# Mutating a nanobody against a Fic family protein

The target is a Fic family protein from Euryarchaeota: MEEFTIEEIIGYHKEIIENSDFEGDQGQAGEFLNYGNLDFTIEFSNNYTDPFEKAAYLLHGIAKGHPFVQGNKRLAFLLSSLVLWRTPECYTIISSKEENDAFVREIAKGNKTFEEVTIWLRTIVKKEL

The starting nanobody, numbered sequentially along its chain: DVQLVESGGGLVQPGGSLRLSCAASGFRYLLLFLGWFRQAPGKEREFIGAIGTRGGRTFYAVSVKGRFTISRDNSKNTLYLQMNSLRPEDTAVYYCAANAVIFGGEFELTSYWGQGTLVTVSS

Predicted starting complex, target first:
Amino acid sequence: MEEFTIEEIIGYHKEIIENSDFEGDQGQAGEFLNYGNLDFTIEFSNNYTDPFEKAAYLLHGIAKGHPFVQGNKRLAFLLSSLVLWRTPECYTIISSKEENDAFVREIAKGNKTFEEVTIWLRTIVKKEL
Amino acid sequence: DVQLVESGGGLVQPGGSLRLSCAASGFRYLLLFLGWFRQAPGKEREFIGAIGTRGGRTFYAVSVKGRFTISRDNSKNTLYLQMNSLRPEDTAVYYCAANAVIFGGEFELTSYWGQGTLVTVSS
Repeated sequence: MEEFTIEEIIGYHKEIIENSDFEGDQGQAGEFLNYGNLDFTIEFSNNYTDPFEKAAYLLHGIAKGHPFVQGNKRLAFLLSSLVLWRTPECYTIISSKEENDAFVREIAKGNKTFEEVTIWLRTIVKKEL
Repeated sequence: DVQLVESGGGLVQPGGSLRLSCAASGFRYLLLFLGWFRQAPGKEREFIGAIGTRGGRTFYAVSVKGRFTISRDNSKNTLYLQMNSLRPEDTAVYYCAANAVIFGGEFELTSYWGQGTLVTVSS
């Protein structure tokens, strides 16, 4: 499993924000609230070899940790889905955007543990075979 | 409409090389990730490797690391798979796949698959 660099993740954040129709995103590409939170979350995620735990750690750490001014939930969800997709099994998220949005909002509120996020990710994917 | 079209498959001798191409067309995407998969007869589809939107960083399955190289031309949204030191067990239909975030679909990822191109490694 290849690791994300902080530069890649900042780049993904900028893409999300710069191309967003969401009004609150204007001018927020790459704008940090807490750079150290992002750096730590990325670095620590590299200790996981299980793709669901790695994906959950990134999702939980970024959605709840709020390293950016805007776009944390969307970025967190994107990264978790990429970890899963870039597996030999090619796990693909099949849950609706409404379910995904609702669950990720609960993560951001602090209402989900890392373990609950890991379990959820296992339930919302299929292998692409 | 979005299309992924693989080309470059064919018959090659063991130890030989082959380069596959995947042309991605009809895309207007926020993010685009491209990858290669293969499916041998009677087997499950196997992930080979992927490359991200910004390029440069590639990821490979252990089974092909050191023999296969993925690259992309971002100006053409074209993905390449250079296969070297081919073995009979590399015989498969090779698929290009994309995972994309579209405008307005931030909590929704869409996967796209090509039709596949056959690679046969045989004497």

Every structure and every effect on binding described here comes from computation rather than experiment.

## G to S at position 52, R to L at 57, L to D at 109

These mutations leave the predicted hold looser than that of the starting design, which remains the current lead. The binder gives up R57, which forms a salt bridge with target E2, and gains a charge where L109 rests against target S81. Either change could hurt, but the variant cannot be placed reliably on the target.

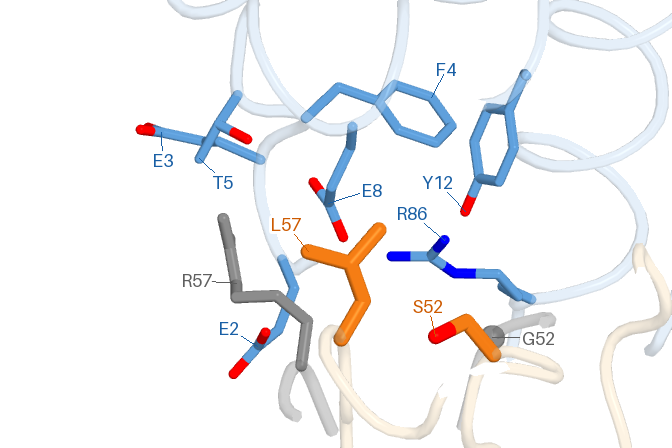
R to L at 57 and G to S at 52 near target E2, E8 and Y12, overlaid on the earlier pose, with old side chains gray, new ones orange and target residues blue. These views use one predicted model apiece and draw its polar contacts as dashes; the description keeps to bonds found in a majority of the models.

## N to Q at position 99, F to P at 107, E to S at 108

For this CDR3 trio, the predicted binding verdict is unfavorable. In the current lead, N99 meets target W85, while F107 lies among target K73, R74, F77, N100, D101 and V104. Losing that broad aromatic contact may matter, though the new pose is uncertain.

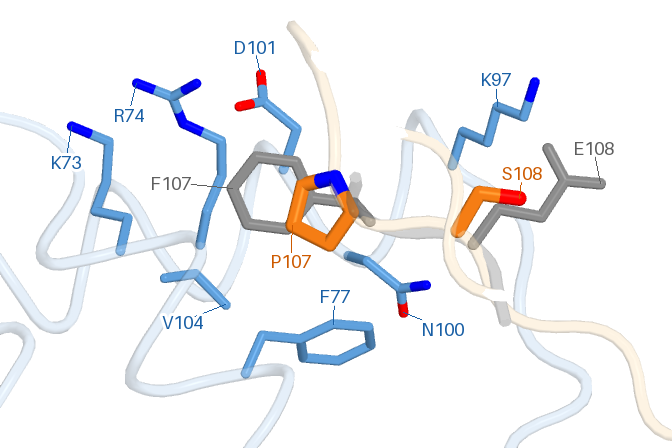
F to P at 107 and E to S at 108 near target F77 and K97.

## L to P at position 30, R to V at 54, R to N at 57

This variant registers no change in predicted binding. Binder V54 trades a salt bridge with target E15 for a backbone hydrogen bond, N57 loses the bridge to target E2, and P30 still meets target N19. Those salt bridges appear dispensable here, but the mutations are not kept.

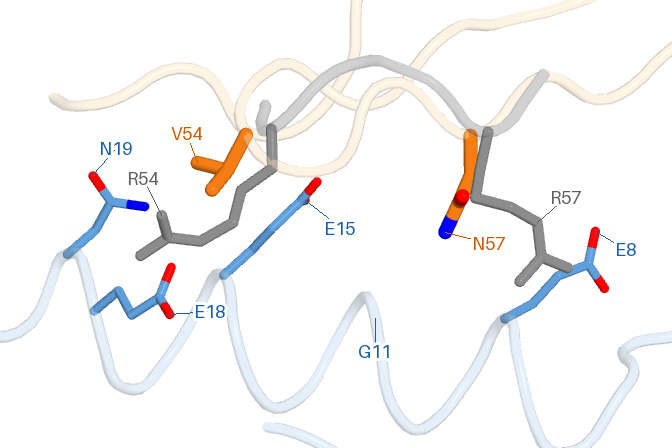
R to V at 54 and R to N at 57 near target E8 and E15, with the old binder overlaid on the new pose.

## F to Y at position 33, F to A at 107

The pair loosens the modelled hold. Binder F33 sits against target Y12 and L82, where an added hydroxyl may be awkward, and alanine removes the ring at 107. Without a dependable pose, neither explanation can be checked.

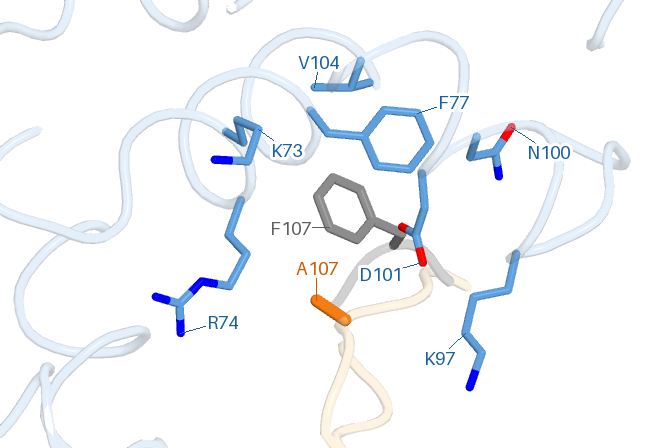
F to A at 107 near target R74, F77 and V104.

## L to I at position 31, E to P at 106, F to P at 107

Here the computed binding verdict is unfavorable. In the current lead, L31 touches target E15 and L78, and both E106 and F107 touch target R74. Consecutive prolines may restrict CDR3 too much, although the new contacts are unresolved.

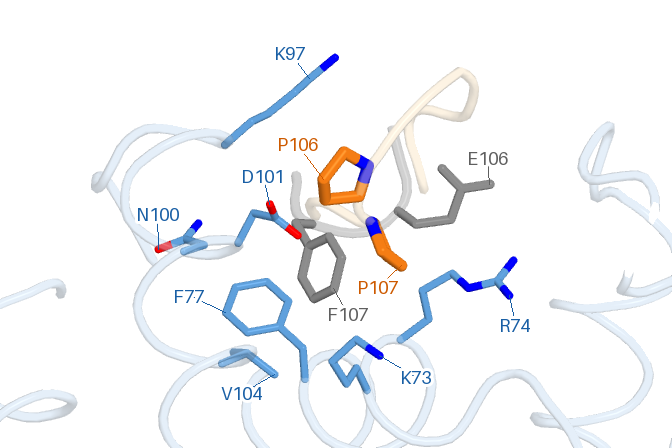
E to P at 106 and F to P at 107 near target R74 and F77.

## A to M at position 98, N to Y at 99

Predicted binding comes in level with the current lead, which stays. Binder Y99 retains target W85, reaches L82 and hydrogen-bonds to S81, while binder M98 finds no lasting partner. The extra contacts bring no evident benefit.

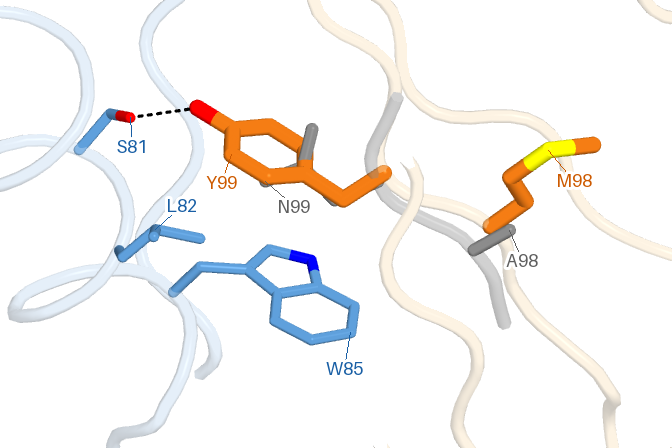
A to M at 98 and N to Y at 99 near target S81, L82 and W85.

## F to V at position 33, E to D at 106, F to Y at 107

Together these leave the predicted hold looser, with no trustworthy pose. The binder side chains facing target Y12 and R74 shorten, and the ring beside target F77 gains a hydroxyl. Any of these could disturb the fit.

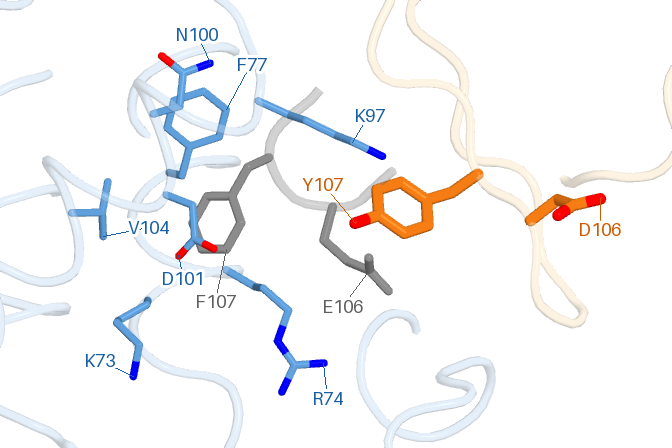
E to D at 106 and F to Y at 107 near target R74 and F77, overlaid on the earlier pose.

## A to G at position 50, F to M at 107

For this pair, the predicted binding verdict is neutral, and neither is kept. Binder G50 loses a faint contact with target W85. At 107, methionine preserves most of the ring's contacts and the backbone hydrogen bond to target N100, suggesting that aromaticity is not essential.

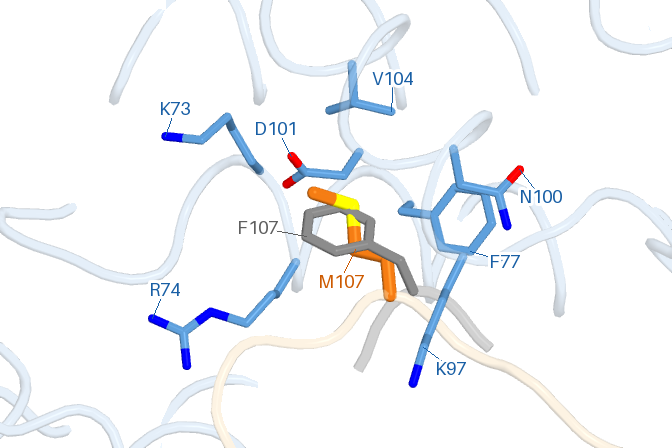
F to M at 107 near target F77, N100 and V104.

## L to S at position 30, F to M at 33, A to Y at 97

This variant is a regression in predicted binding. Serine offers less nonpolar surface where binder L30 meets target I16, methionine replaces the ring against target Y12, and tyrosine adds bulk near target W85. The pose is too uncertain to show which matters.

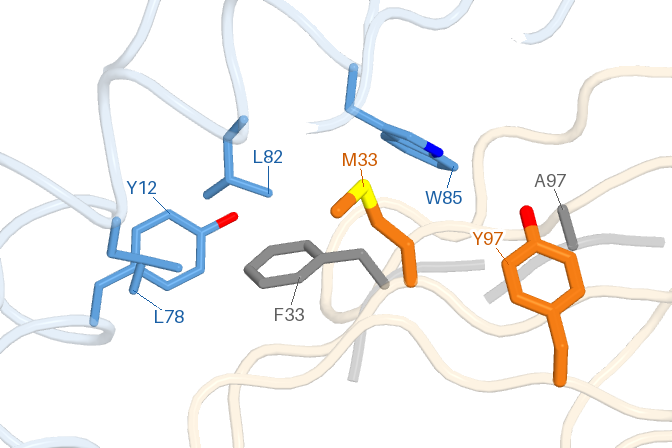
F to M at 33 and A to Y at 97 near target Y12, L82 and W85.

## N to L at position 99, F to S at 103

These mutations leave the predicted hold far tighter, and both pass into the current lead. Binder L99 nestles against target L82 as well as W85, while S103 only grazes target N19, the former ring's partner. Elsewhere, binder A50 gains target R86 and binder L109 gains target F77.

Leucine is close to asparagine in size but has no amide to strip of water, which plausibly suits this nonpolar patch. Still, neither mutation is tested alone.

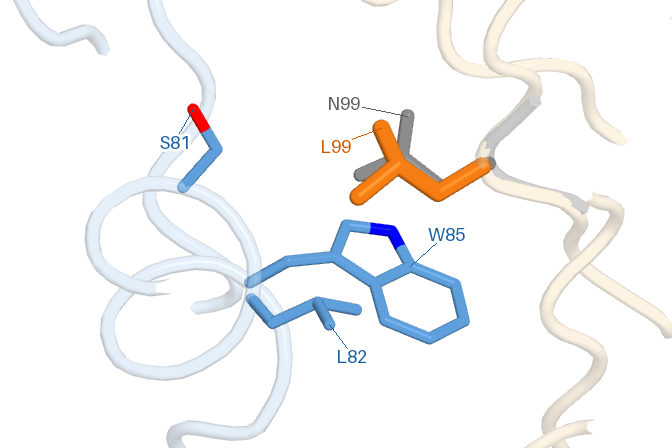
N to L at 99 near target S81, L82 and W85.

## T to V at position 53, F to P at 107

Against the new lead, the computed binding verdict is unfavorable. Binder position 53 makes no lasting contact either way. P107 retains target F77 and D101 but loses the rest of the ring's site and the hydrogen bond to target N100. A new backbone bond from binder G104 to target R74 apparently fails to compensate.

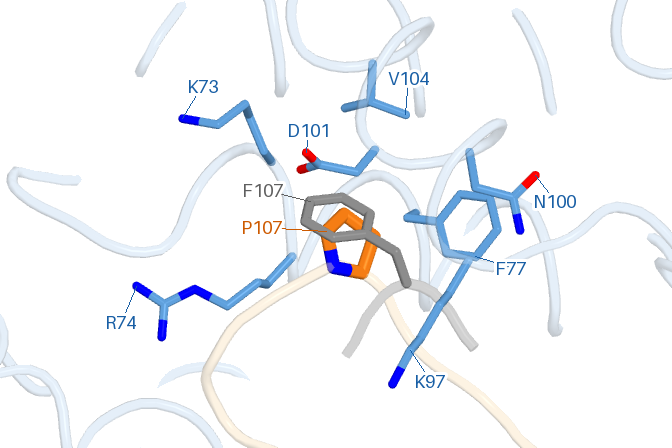
F to P at 107 near target F77, N100 and D101.

## G to D at position 55, F to P at 107, E to S at 108

This set marks a large regression in predicted binding. It removes the binder's ring at 107 and shortens E108, which leans on target K97. Aspartate might also strain CDR2 where glycine allows flexibility, but no reliable pose supports that idea.

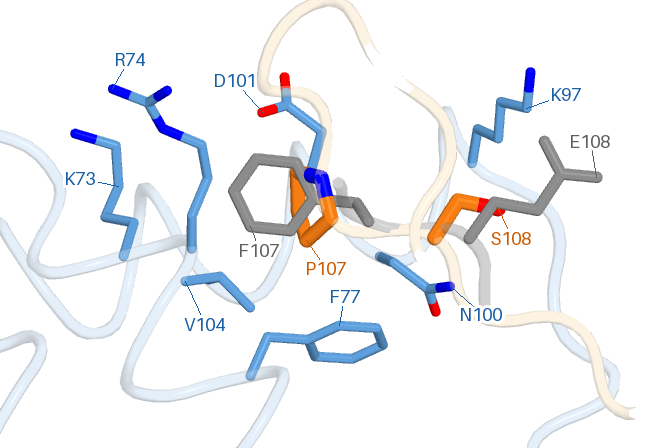
F to P at 107 and E to S at 108 near target F77 and K97.

## L to I at position 31, L to A at 109

The pair leaves the modelled hold looser. Binder I31 loses target Y12 and E15, and A109 only skims the area where leucine meets target F77, L78 and S81. Reduced packing at either site could account for the decline.

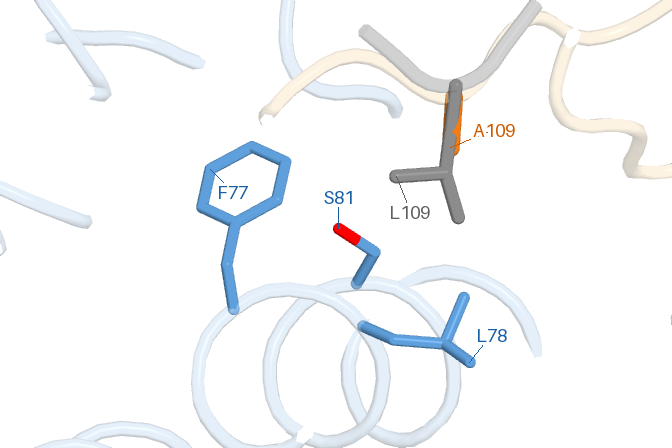
L to A at 109 near target F77, L78 and S81.

## L to G at position 30, G to I at 52, E to S at 108

For this combination, the predicted binding verdict is unfavorable. Binder I52 gains target Y12 and E15, and S108 retains target K97. However, binder G30 lets go of target I16 and N19, and contacts with target T5, R86 and T87 lapse elsewhere, perhaps outweighing the gain.

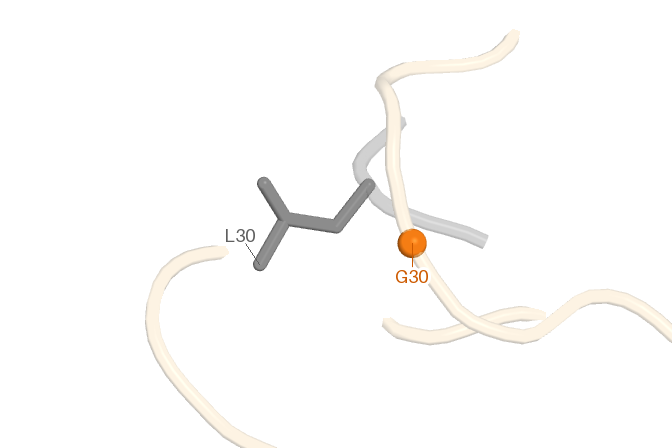
L to G at 30, with the old binder overlaid on the new pose and no target residue close enough to draw.

## L to I at position 31, F to Y at 107

These conservative mutations leave the predicted hold far looser. Binder I31 again loses target Y12 and E15, whereas Y107 keeps the phenylalanine's partners. Burying a hydroxyl may be costly, but contacts alone do not explain so large a drop.

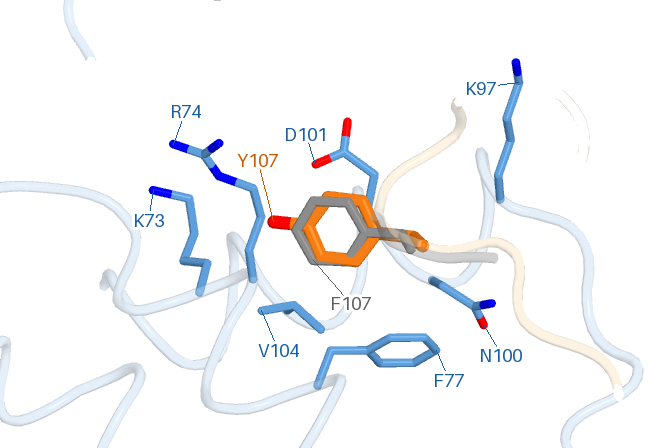
F to Y at 107 near target F77, D101 and V104.

## L to D at position 34, V to T at 101

The computed binding verdict on this pair is unfavorable. Binder position 34 brushes target W85 before and after, and T101 loses a slight contact with target L78. With so little contact change, added polarity beside a nonpolar surface is one possible cause.

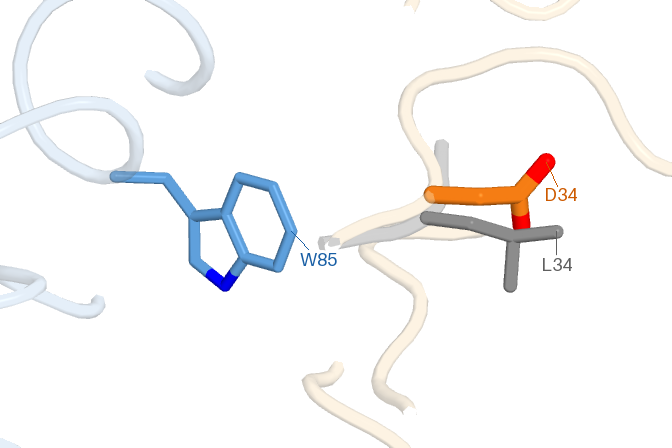
L to D at 34 near target W85.

## G to N at position 105, F to P at 107, L to A at 109

This variant improves predicted binding and becomes the current lead. Binder N105 hydrogen-bonds to both the backbone and side chain of target D21, where glycine has no steady partner. P107 rests against target R74, F77 and D101 and keeps the backbone bond to N100, while A109 makes only glancing contacts. Binder G104 also gains a backbone bond to target R74.

Because P107 and A109 otherwise appear in losing variants, N105 is a plausible source of the gain, although the three may work together to reshape the loop.

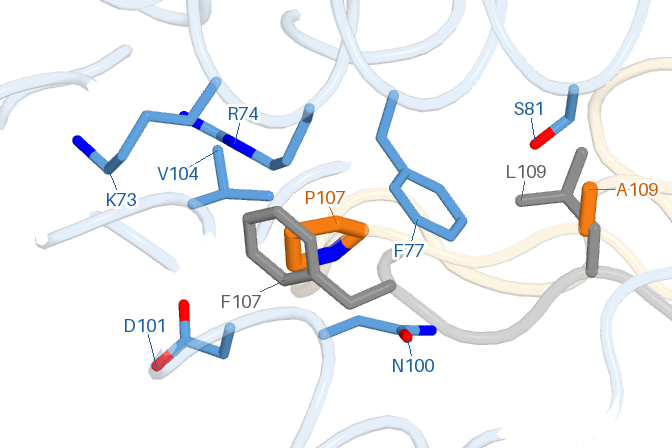
F to P at 107 and L to A at 109 near target R74, F77 and S81.

## V to F at position 101, G to W at 104

The two aromatics leave the predicted hold far looser. Binder F101 reaches target F77 as well as L78, and W104 spreads over target E15, I16 and N19, while P107 loses target R74. The added contacts do not explain the decline, which may reflect crowding or lost glycine flexibility.

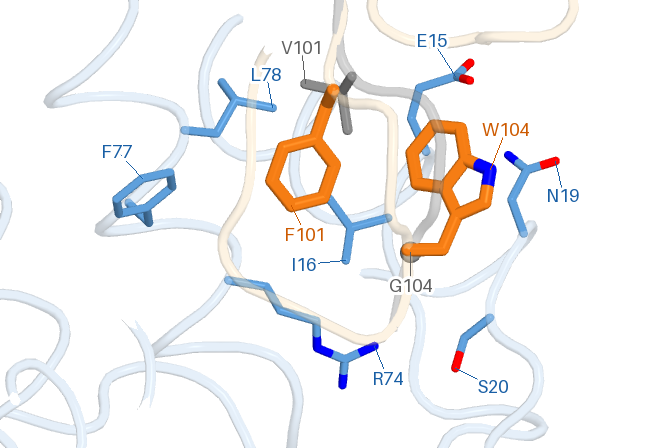
V to F at 101 and G to W at 104 near target I16, N19, F77 and L78.

## What this target wants from a binder

The best design carries N to L at position 99, F to S at 103, G to N at 105, F to P at 107 and L to A at 109. Its interface is modelled with confidence, and its predicted binding is far better than the starting nanobody's.

Its sequence is: DVQLVESGGGLVQPGGSLRLSCAASGFRYLLLFLGWFRQAPGKEREFIGAIGTRGGRTFYAVSVKGRFTISRDNSKNTLYLQMNSLRPEDTAVYYCAALAVISGNEPEATSYWGQGTLVTVSS

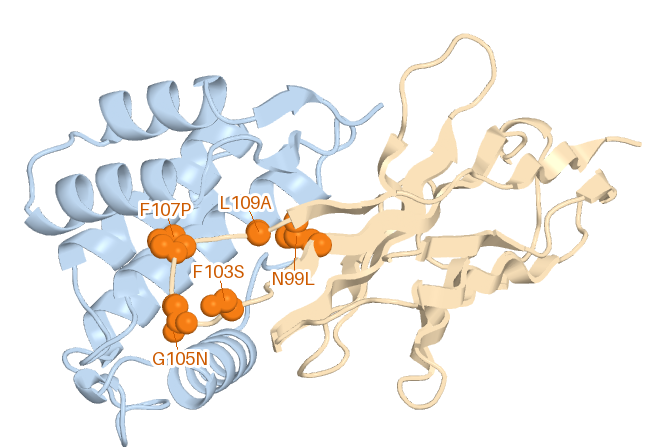
The whole final complex, with the target pale blue, the binder pale orange and side chains that differ from the start as orange spheres.

The predictions favor nonpolar coverage of target Y12, L78, L82 and W85, supplied by binder L31, F33, L99 and V101. Around this core, they favor a polar side chain at binder 105 that can hydrogen-bond to target D21, with backbone bonds from binder 104 and 107 to target R74 and N100. Position 107 suits a nonpolar residue against target F77: phenylalanine or methionine serves, while proline succeeds only alongside N105 and A109.

Binder R54, R57 and E106 form salt bridges with target E15, E8 and K97, respectively, although one variant replaces both arginines without predicted loss. Framework residues F37, F47 and W113 extend the interface over target R86, C90 and E128.

The predictions disfavor variants that replace binder F33 or G52, put isoleucine at 31, tyrosine at 107 or serine at 108, add polarity at 34 and 101, or add large rings at 101 and 104. These cautions all come from combined mutations, so none is established for a single substitution.